Researcher: The target is a bacterial PTS EIIA type-4 domain-containing protein.

Target sequence: MTGIVICHKSLAFDLIETASTILGHKEDLHGFSNEKITTEEAVTQIKSLIKTIGDPENVVFMVDLQGGNCWTIAKILTRSHSGYFVLSGVNLPMIFSFLTKKNQLSALDLIHTIEKDAHRGILLEP

Starting binder: QPYVDAIIAAADLLKDDEDVAEKSIEHLAKKTQEAAEQSTDPKEKNRLESLYRQLVSNLERLRRRQ

Predicted complex (target, then binder):
Amino acid sequence: MTGIVICHKSLAFDLIETASTILGHKEDLHGFSNEKITTEEAVTQIKSLIKTIGDPENVVFMVDLQGGNCWTIAKILTRSHSGYFVLSGVNLPMIFSFLTKKNQLSALDLIHTIEKDAHRGILLEP
Amino acid sequence: QPYVDAIIAAADLLKDDEDVAEKSIEHLAKKTQEAAEQSTDPKEKNRLESLYRQLVSNLERLRRRQ
């Protein structure tokens, strides 16, 4: 499974760098920013990135906001491939789950697991 | 160690997960142990040592299943 994090500003890169620092790697995980480009330009650039990666059969897009531009970019990409998935509300628990479980689970089990694990990291306190 | 809080949080999240790569748990256990050895706060050190033991226990379970 390949992961592509798509966020506004530098958020995708900061999330990946933080997770990589803690877990010691960022294998199969790539960042992308929608800053200063059109939706069409972003779609084209991500298609080029996917080709450079080696045209993986399965990709999960982890985006900042459901219904936002990063989400729209990812949804357009999923229309052309049945093996591409979108998760919104990306956080560090989601990325930790991806990096630690991507080689242990099928593509379908992984995307459900990382969604569940993203919620596990959200706790109301006291 | 500037990332001790993040190491604690990651260890706490992952310590009981059995669908993880063995190498990931090995790496996190190593970072947790190193942070414990460097800690000068007794509460922090005790927390890190407890998490380390839990990660090692998980690692042993993973190895038995493979």

All structures and binding effects here come from computer prediction, not laboratory measurement.

The first candidate carries Y3F, L14I, V20I and L28V. What happens?

Modeller: Binder Tyr3 rests on target Thr21, and Val20 on target Thr100 and Lys101. Leu14 grazes target Leu23 and Thr100, and Leu28 target Ile22. Predicted binding is greatly reduced, with no reliable placement of the binder. The substitutions are conservative, so shape may matter, but none can be singled out.

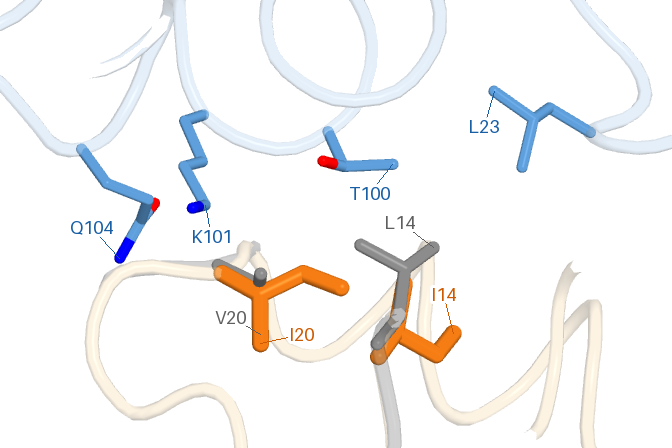
V20I and L14I near target Leu23, Thr100 and Lys101, with old side chains gray, new ones orange and target residues blue. The close-ups each come from a single predicted structure, whose polar contacts are dashed; only those that persist from model to model count as bonds in the text.

Researcher: What about K43R?

Modeller: Binder Lys43, in helix 3, has no stable target contact. Predicted binding is improved, making this the incumbent, the design to build on. Arg43 has no stable contact either, so the contacts don't explain the gain.

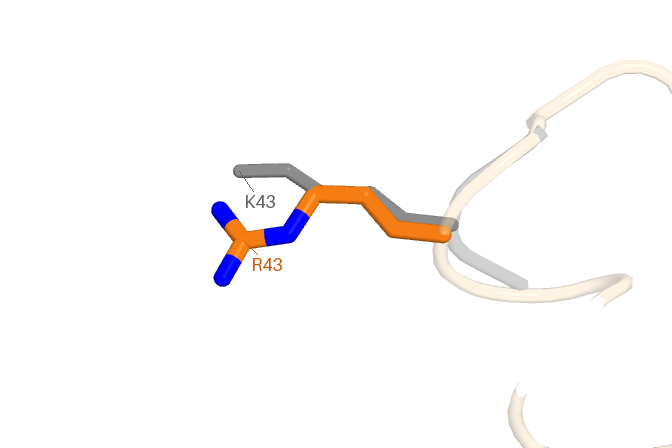
K43R, with no target residue near enough to draw.

Researcher: And adding A6R, L13D, L14Y and K31E?

Modeller: In helix 1, Ala6 touches target Ile22, and Leu13, beside the lightly engaged Leu14, touches target Pro93 and Arg120. Lys31 hydrogen-bonds to target Thr21's backbone. The predicted loss is large, and the binder's position becomes uncertain. Charges at two nonpolar contacts may be responsible.

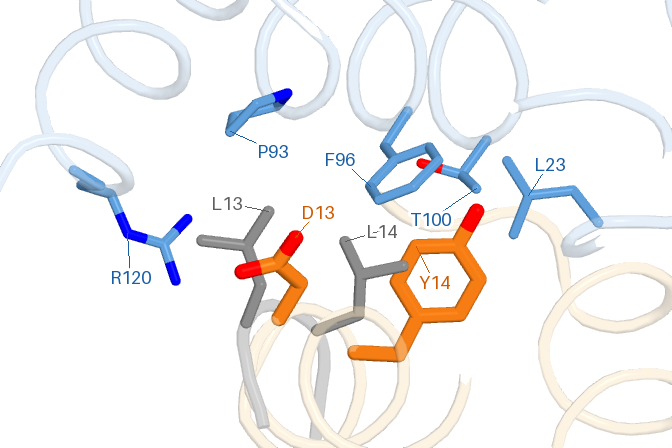
L13D and L14Y overlaid on the earlier pose, near target Leu23, Pro93 and Arg120.

Researcher: How do V20A, H27R, K30G and R64A fare?

Modeller: Loop residue Val20 meets target Thr100 and Lys101, while His27 in helix 2 meets target Leu23 and Gly24. Binder Lys30 and Arg64 lack lasting contacts. Predicted binding is sharply reduced, and no convincing complex forms. Alanine may lose packing and glycine may loosen the helix, though neither is isolated.

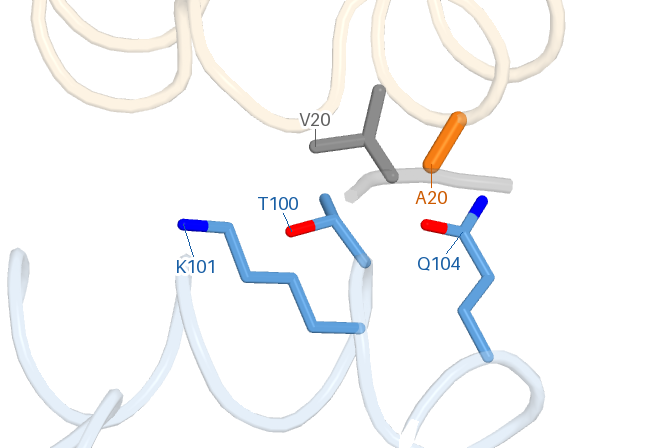
V20A near target Thr100, Lys101 and Gln104.

Researcher: What does Y3L do alone?

Modeller: Tyr3, in the binder's opening loop, lies against target Thr21. There is a large predicted loss. Leu3 keeps that contact and binder His27 gains a hydrogen bond to target Gly24's backbone, but target Lys101 loses its packing with binder Asp17 and its salt bridge with Asp19. These shifts offer no clear cause.

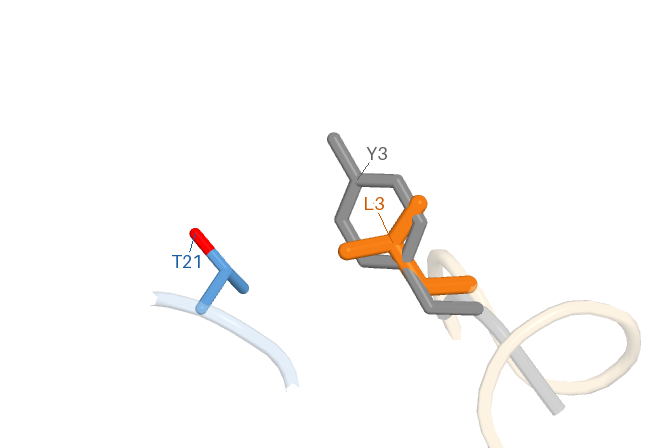
Y3L beside target Thr21.

Researcher: And Y3L with P2K, V4T and H27Y?

Modeller: Binder Pro2 and Val4 have no regular partners, Tyr3 touches target Thr21, and His27 target Leu23 and Gly24. Predicted binding is reduced. Leu3 and Tyr27 retain those contacts, but Leu13 loses its packing and hydrogen bond with target Arg120, and Asp17 its packing with target Lys101, which may contribute.

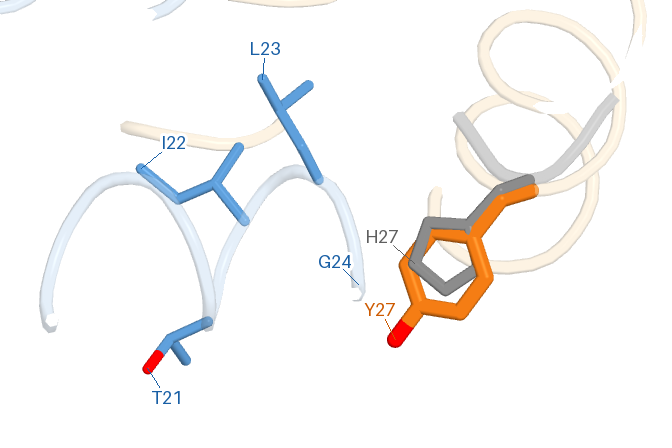
H27Y near target Leu23 and Gly24.

Researcher: What comes of Y3V, A10R, L13R and D17R?

Modeller: Tyr3 contacts target Thr21, Ala10 target Phe96, and Leu13 target Pro93 and Arg120. Asp17 forms salt bridges with target Lys101 and Arg120. The result is a large predicted loss, without a dependable pose. The arginines plausibly crowd a nonpolar patch and repel the target's positive charges.

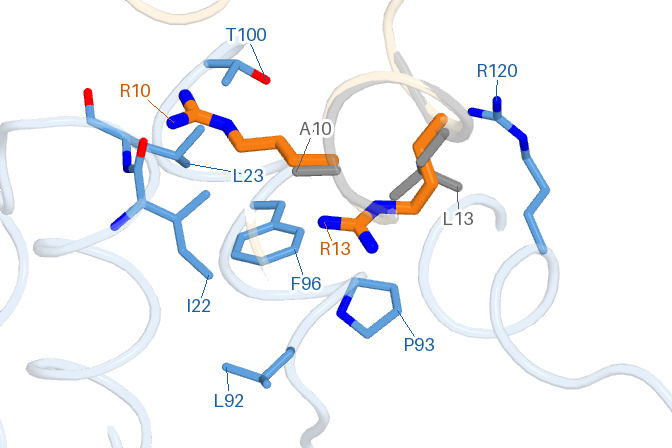
A10R and L13R overlaid on the earlier pose, near target Pro93, Phe96 and Arg120.

Researcher: How about L14V, D19M, A21Q and K23R?

Modeller: In the binder's loop, Asp19 pairs with target Lys101, while Ala21 touches target Gln104 and shares a backbone hydrogen bond with Thr100. Binder Leu14 makes only glancing contact, and Lys23 nothing steady. Predicted binding is much reduced, leaving the placement unresolved. A disturbed loop fit is one possible reason.

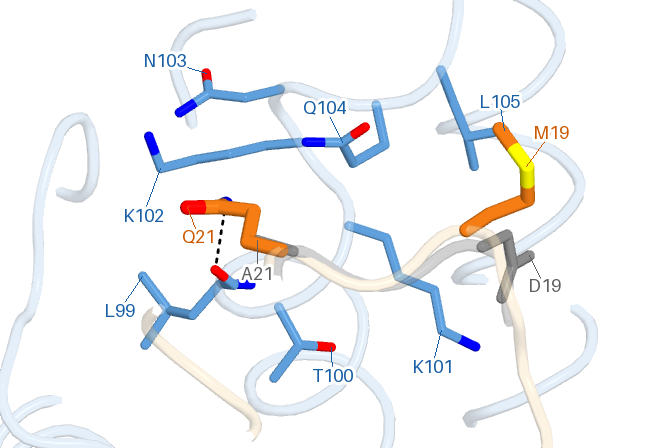
A21Q and D19M near target Thr100, Lys101 and Gln104.

Researcher: And L13W by itself?

Modeller: Leu13 sits against target Pro93 and Arg120, its backbone hydrogen-bonding to the latter. A large predicted loss follows. Trp13 also reaches target Asp117 and Gly121, but binder Asp17 and Asp19 lose salt bridges to target Arg120 and Lys101, respectively. The bulky ring may displace the neighbouring loop.

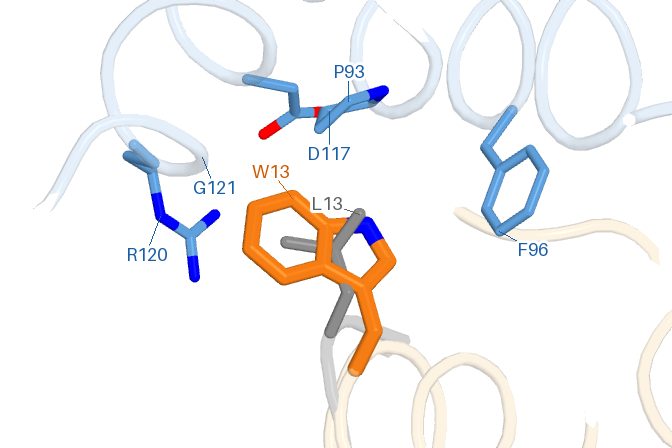
L13W near target Pro93, Asp117, Arg120 and Gly121.

Researcher: What about H27R alone?

Modeller: His27 leans on target Leu23 and Gly24. Predicted binding is greatly reduced. With no trustworthy pose, I can only infer that the long, charged arginine is poorly accommodated among its present neighbours.

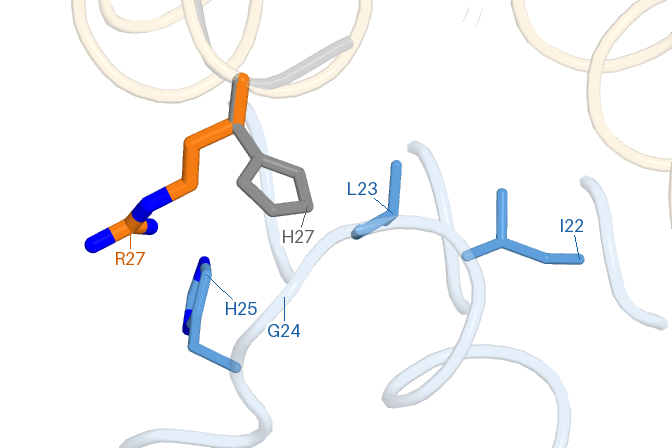
H27R near target Ile22, Leu23, Gly24 and His25.

Researcher: What follows from A6T, A10D, V20Q and A21H?

Modeller: Ala6 and Ala10 face target Ile22 and Phe96, while Val20 and Ala21 engage target Thr100, Lys101 and Gln104. This candidate shows a heavy predicted loss and no settled binding position. Polar replacements probably suit these contacts poorly, particularly a carboxylate against an aromatic ring.

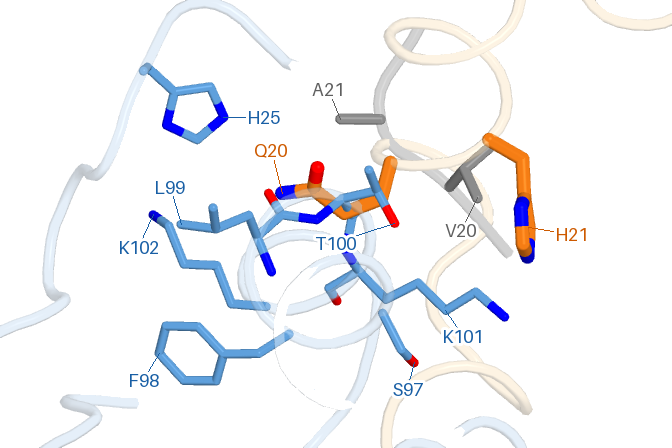
A21H and V20Q overlaid on the earlier pose, near target Thr100 and Lys101.

Researcher: And just A21S?

Modeller: Ala21 bonds backbone to backbone with target Thr100 and touches Gln104. Predicted binding is reduced. Ser21 preserves both contacts, while binder Asp19 gains contact with target Leu105 and loses its salt bridge to Lys101. The hydroxyl might shift the loop, but the contacts don't settle it.

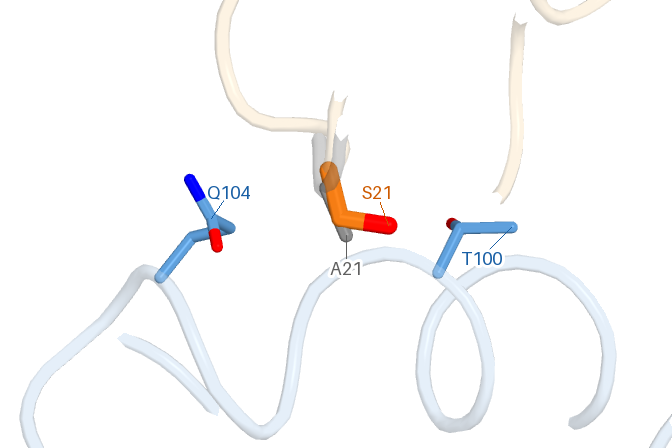
A21S beside target Thr100 and Gln104.

Researcher: What do Y3L, A6D, A9L and L14F give?

Modeller: Tyr3 and Ala6 cover target Thr21 and Ile22. Binder Ala9 has no steady partner, and Leu14 brushes target Leu23 and Thr100. The predicted loss is large, with no credible pose. Burying aspartate against target Ile22 could be costly, as could the extra bulk of binder Phe14.

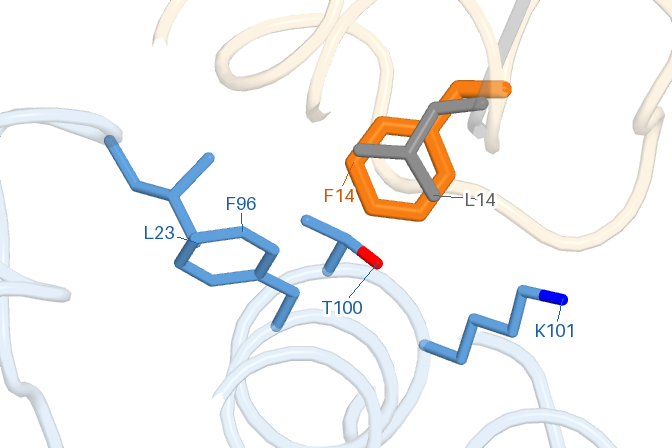
L14F near target Leu23, Phe96, Thr100 and Lys101.

Researcher: How about A6I, S24D, H27R and K31V?

Modeller: Ala6 touches target Ile22. Along helix 2, Ser24 meets target Thr100, His27 target Leu23 and Gly24, and Lys31 target Thr21's backbone. Predicted binding is improved, and all four join K43R in the incumbent.

Ile6 spans target Thr18, Ile22 and Phe96. Asp24 adds a hydrogen bond to target His25, Arg27 bonds to the backbone of target Thr21 and Ile22, and Val31 skims target Ile22. Fuller nonpolar packing and new hydrogen bonds seem to outweigh lost contacts with target Lys101. H27R alone gives a large predicted loss, so its effect apparently depends on its companions.

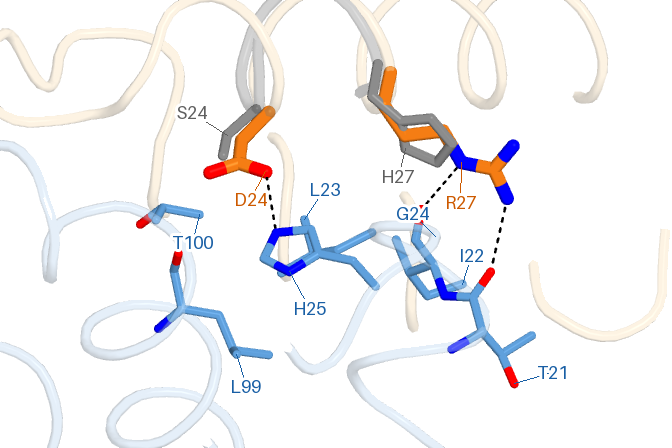
H27R and S24D near target Thr21, Ile22, His25 and Thr100.

Researcher: From there, what about L14F, A21S, R27F and E34A?

Modeller: Leu14 grazes target Thr100, Ala21 holds target Thr100 and Gln104, and Arg27 bonds to the target backbone. Binder Glu34 lacks stable contacts. Predicted binding is strongly reduced. Phe14 reaches target Phe96, Ser97 and Lys101, and Ser21 keeps alanine's contacts. Phe27 lies on target Leu23 and Gly24 but cannot donate arginine's hydrogen bonds, a likely cost.

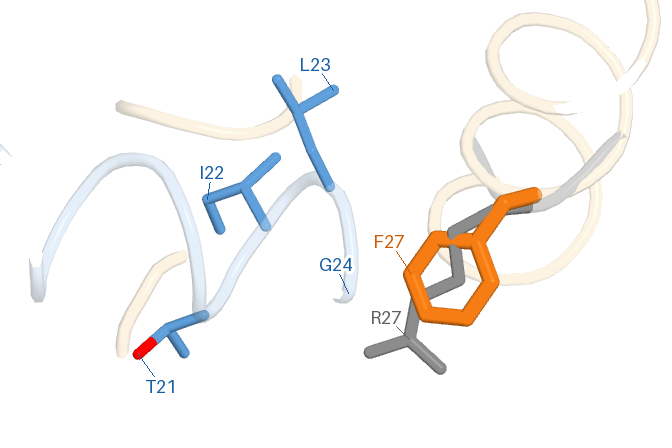
R27F near target Thr21, Ile22, Leu23 and Gly24.

Researcher: What does Y3L do in this incumbent?

Modeller: Tyr3 now touches both target Thr21 and Ile22. Predicted binding is essentially unchanged, so the incumbent stays. Leu3 keeps only target Thr21. Perhaps binder Ile6 and Arg27 now secure this region, making the ring dispensable.

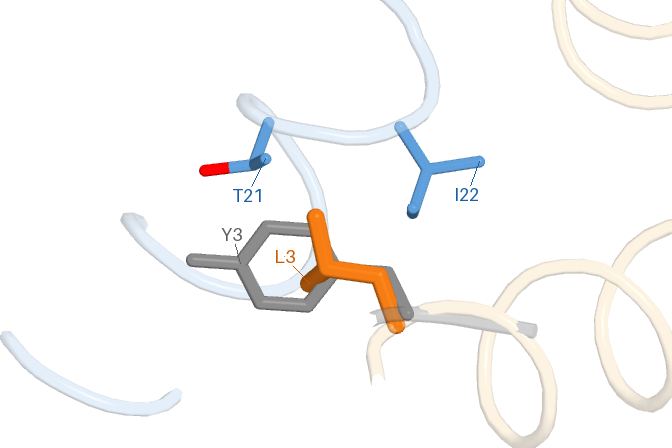
Y3L beside target Thr21 and Ile22.

Researcher: And Y3L with D12E, D19Q and D24T?

Modeller: Besides Tyr3's contacts, Asp12 brushes target Arg120, Asp19 rests on target Lys101 and Leu105, and Asp24 bonds to target His25 and touches Thr100. There is a large predicted loss, and the complex is poorly defined. Removing carboxylates near target Lys101 and His25 may weaken polar pairing.

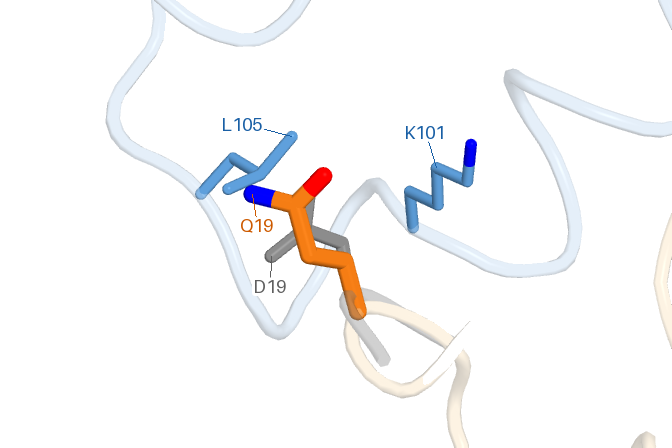
D19Q near target Lys101 and Leu105.

Researcher: And Y3L with D5P, A9L and S57V?

Modeller: Tyr3 meets target Thr21 and Ile22, while binder Asp5, Ala9 and Ser57 have no consistent partners. This brings a predicted gain and becomes the incumbent. Leu9, in helix 1, reaches target Leu92 and Pro93, Leu13 adds target Asp117, and Leu3 only skims target Ile22. The wider hydrophobic contact is a plausible reason, although A9L is not isolated.

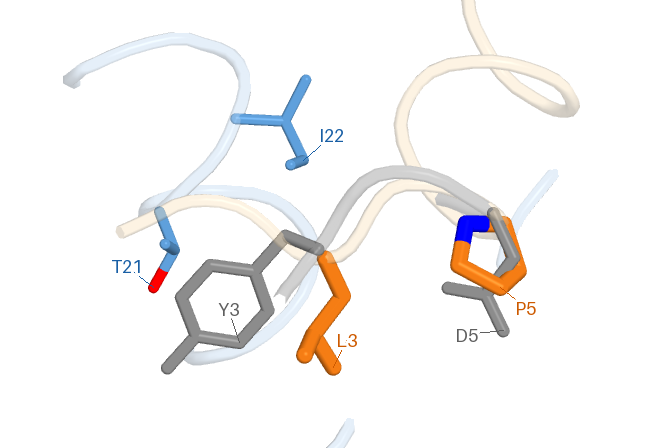
Y3L and D5P near target Thr21 and Ile22.

Researcher: Which design is best overall?

Modeller: This incumbent, carrying Y3L, D5P, A6I, A9L, S24D, H27R, K31V, K43R and S57V. Its predicted binding is greatly improved over the start, and its interface is modelled with confidence.

Final binder: QPLVPIIILAADLLKDDEDVAEKDIERLAKVTQEAAEQSTDPREKNRLESLYRQLVVNLERLRRRQ

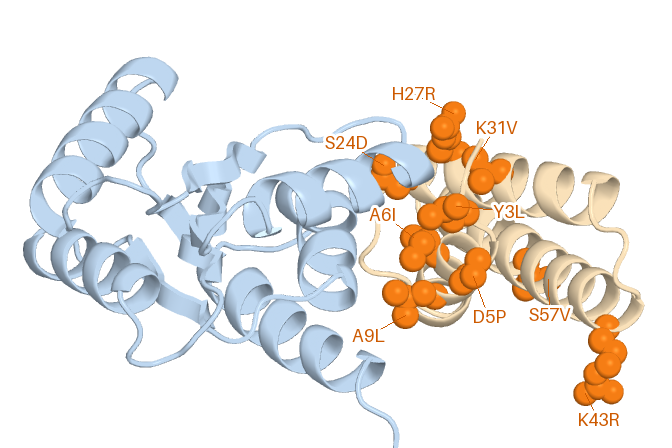
The final complex, with the target pale blue, the binder pale orange and side chains that differ from the start as orange spheres.

Researcher: What does this target want from a binder?

Modeller: The predictions favor a nonpolar face on helix 1: Ile6 against target Thr18, Ile22 and Phe96, Leu9 against target Leu92 and Pro93, a small Ala10 against target Phe96, and Leu13 against target Pro93 and Arg120.

In the loop, they favor acidic Asp17 and Asp19 near target Lys101, with compact Val20 and Ala21 at target Thr100. Helix 2 supplies polar partners: Lys23 for target Glu27, Asp24 for target His25, and Arg27 for the backbone of target Thr21 and Ile22.

They disfavor tryptophan at binder position 13, serine at 21, and Arg27 without its accompanying substitutions. Charges at binder positions 6, 10 and 13 also look best avoided, though that evidence comes only from combined substitutions.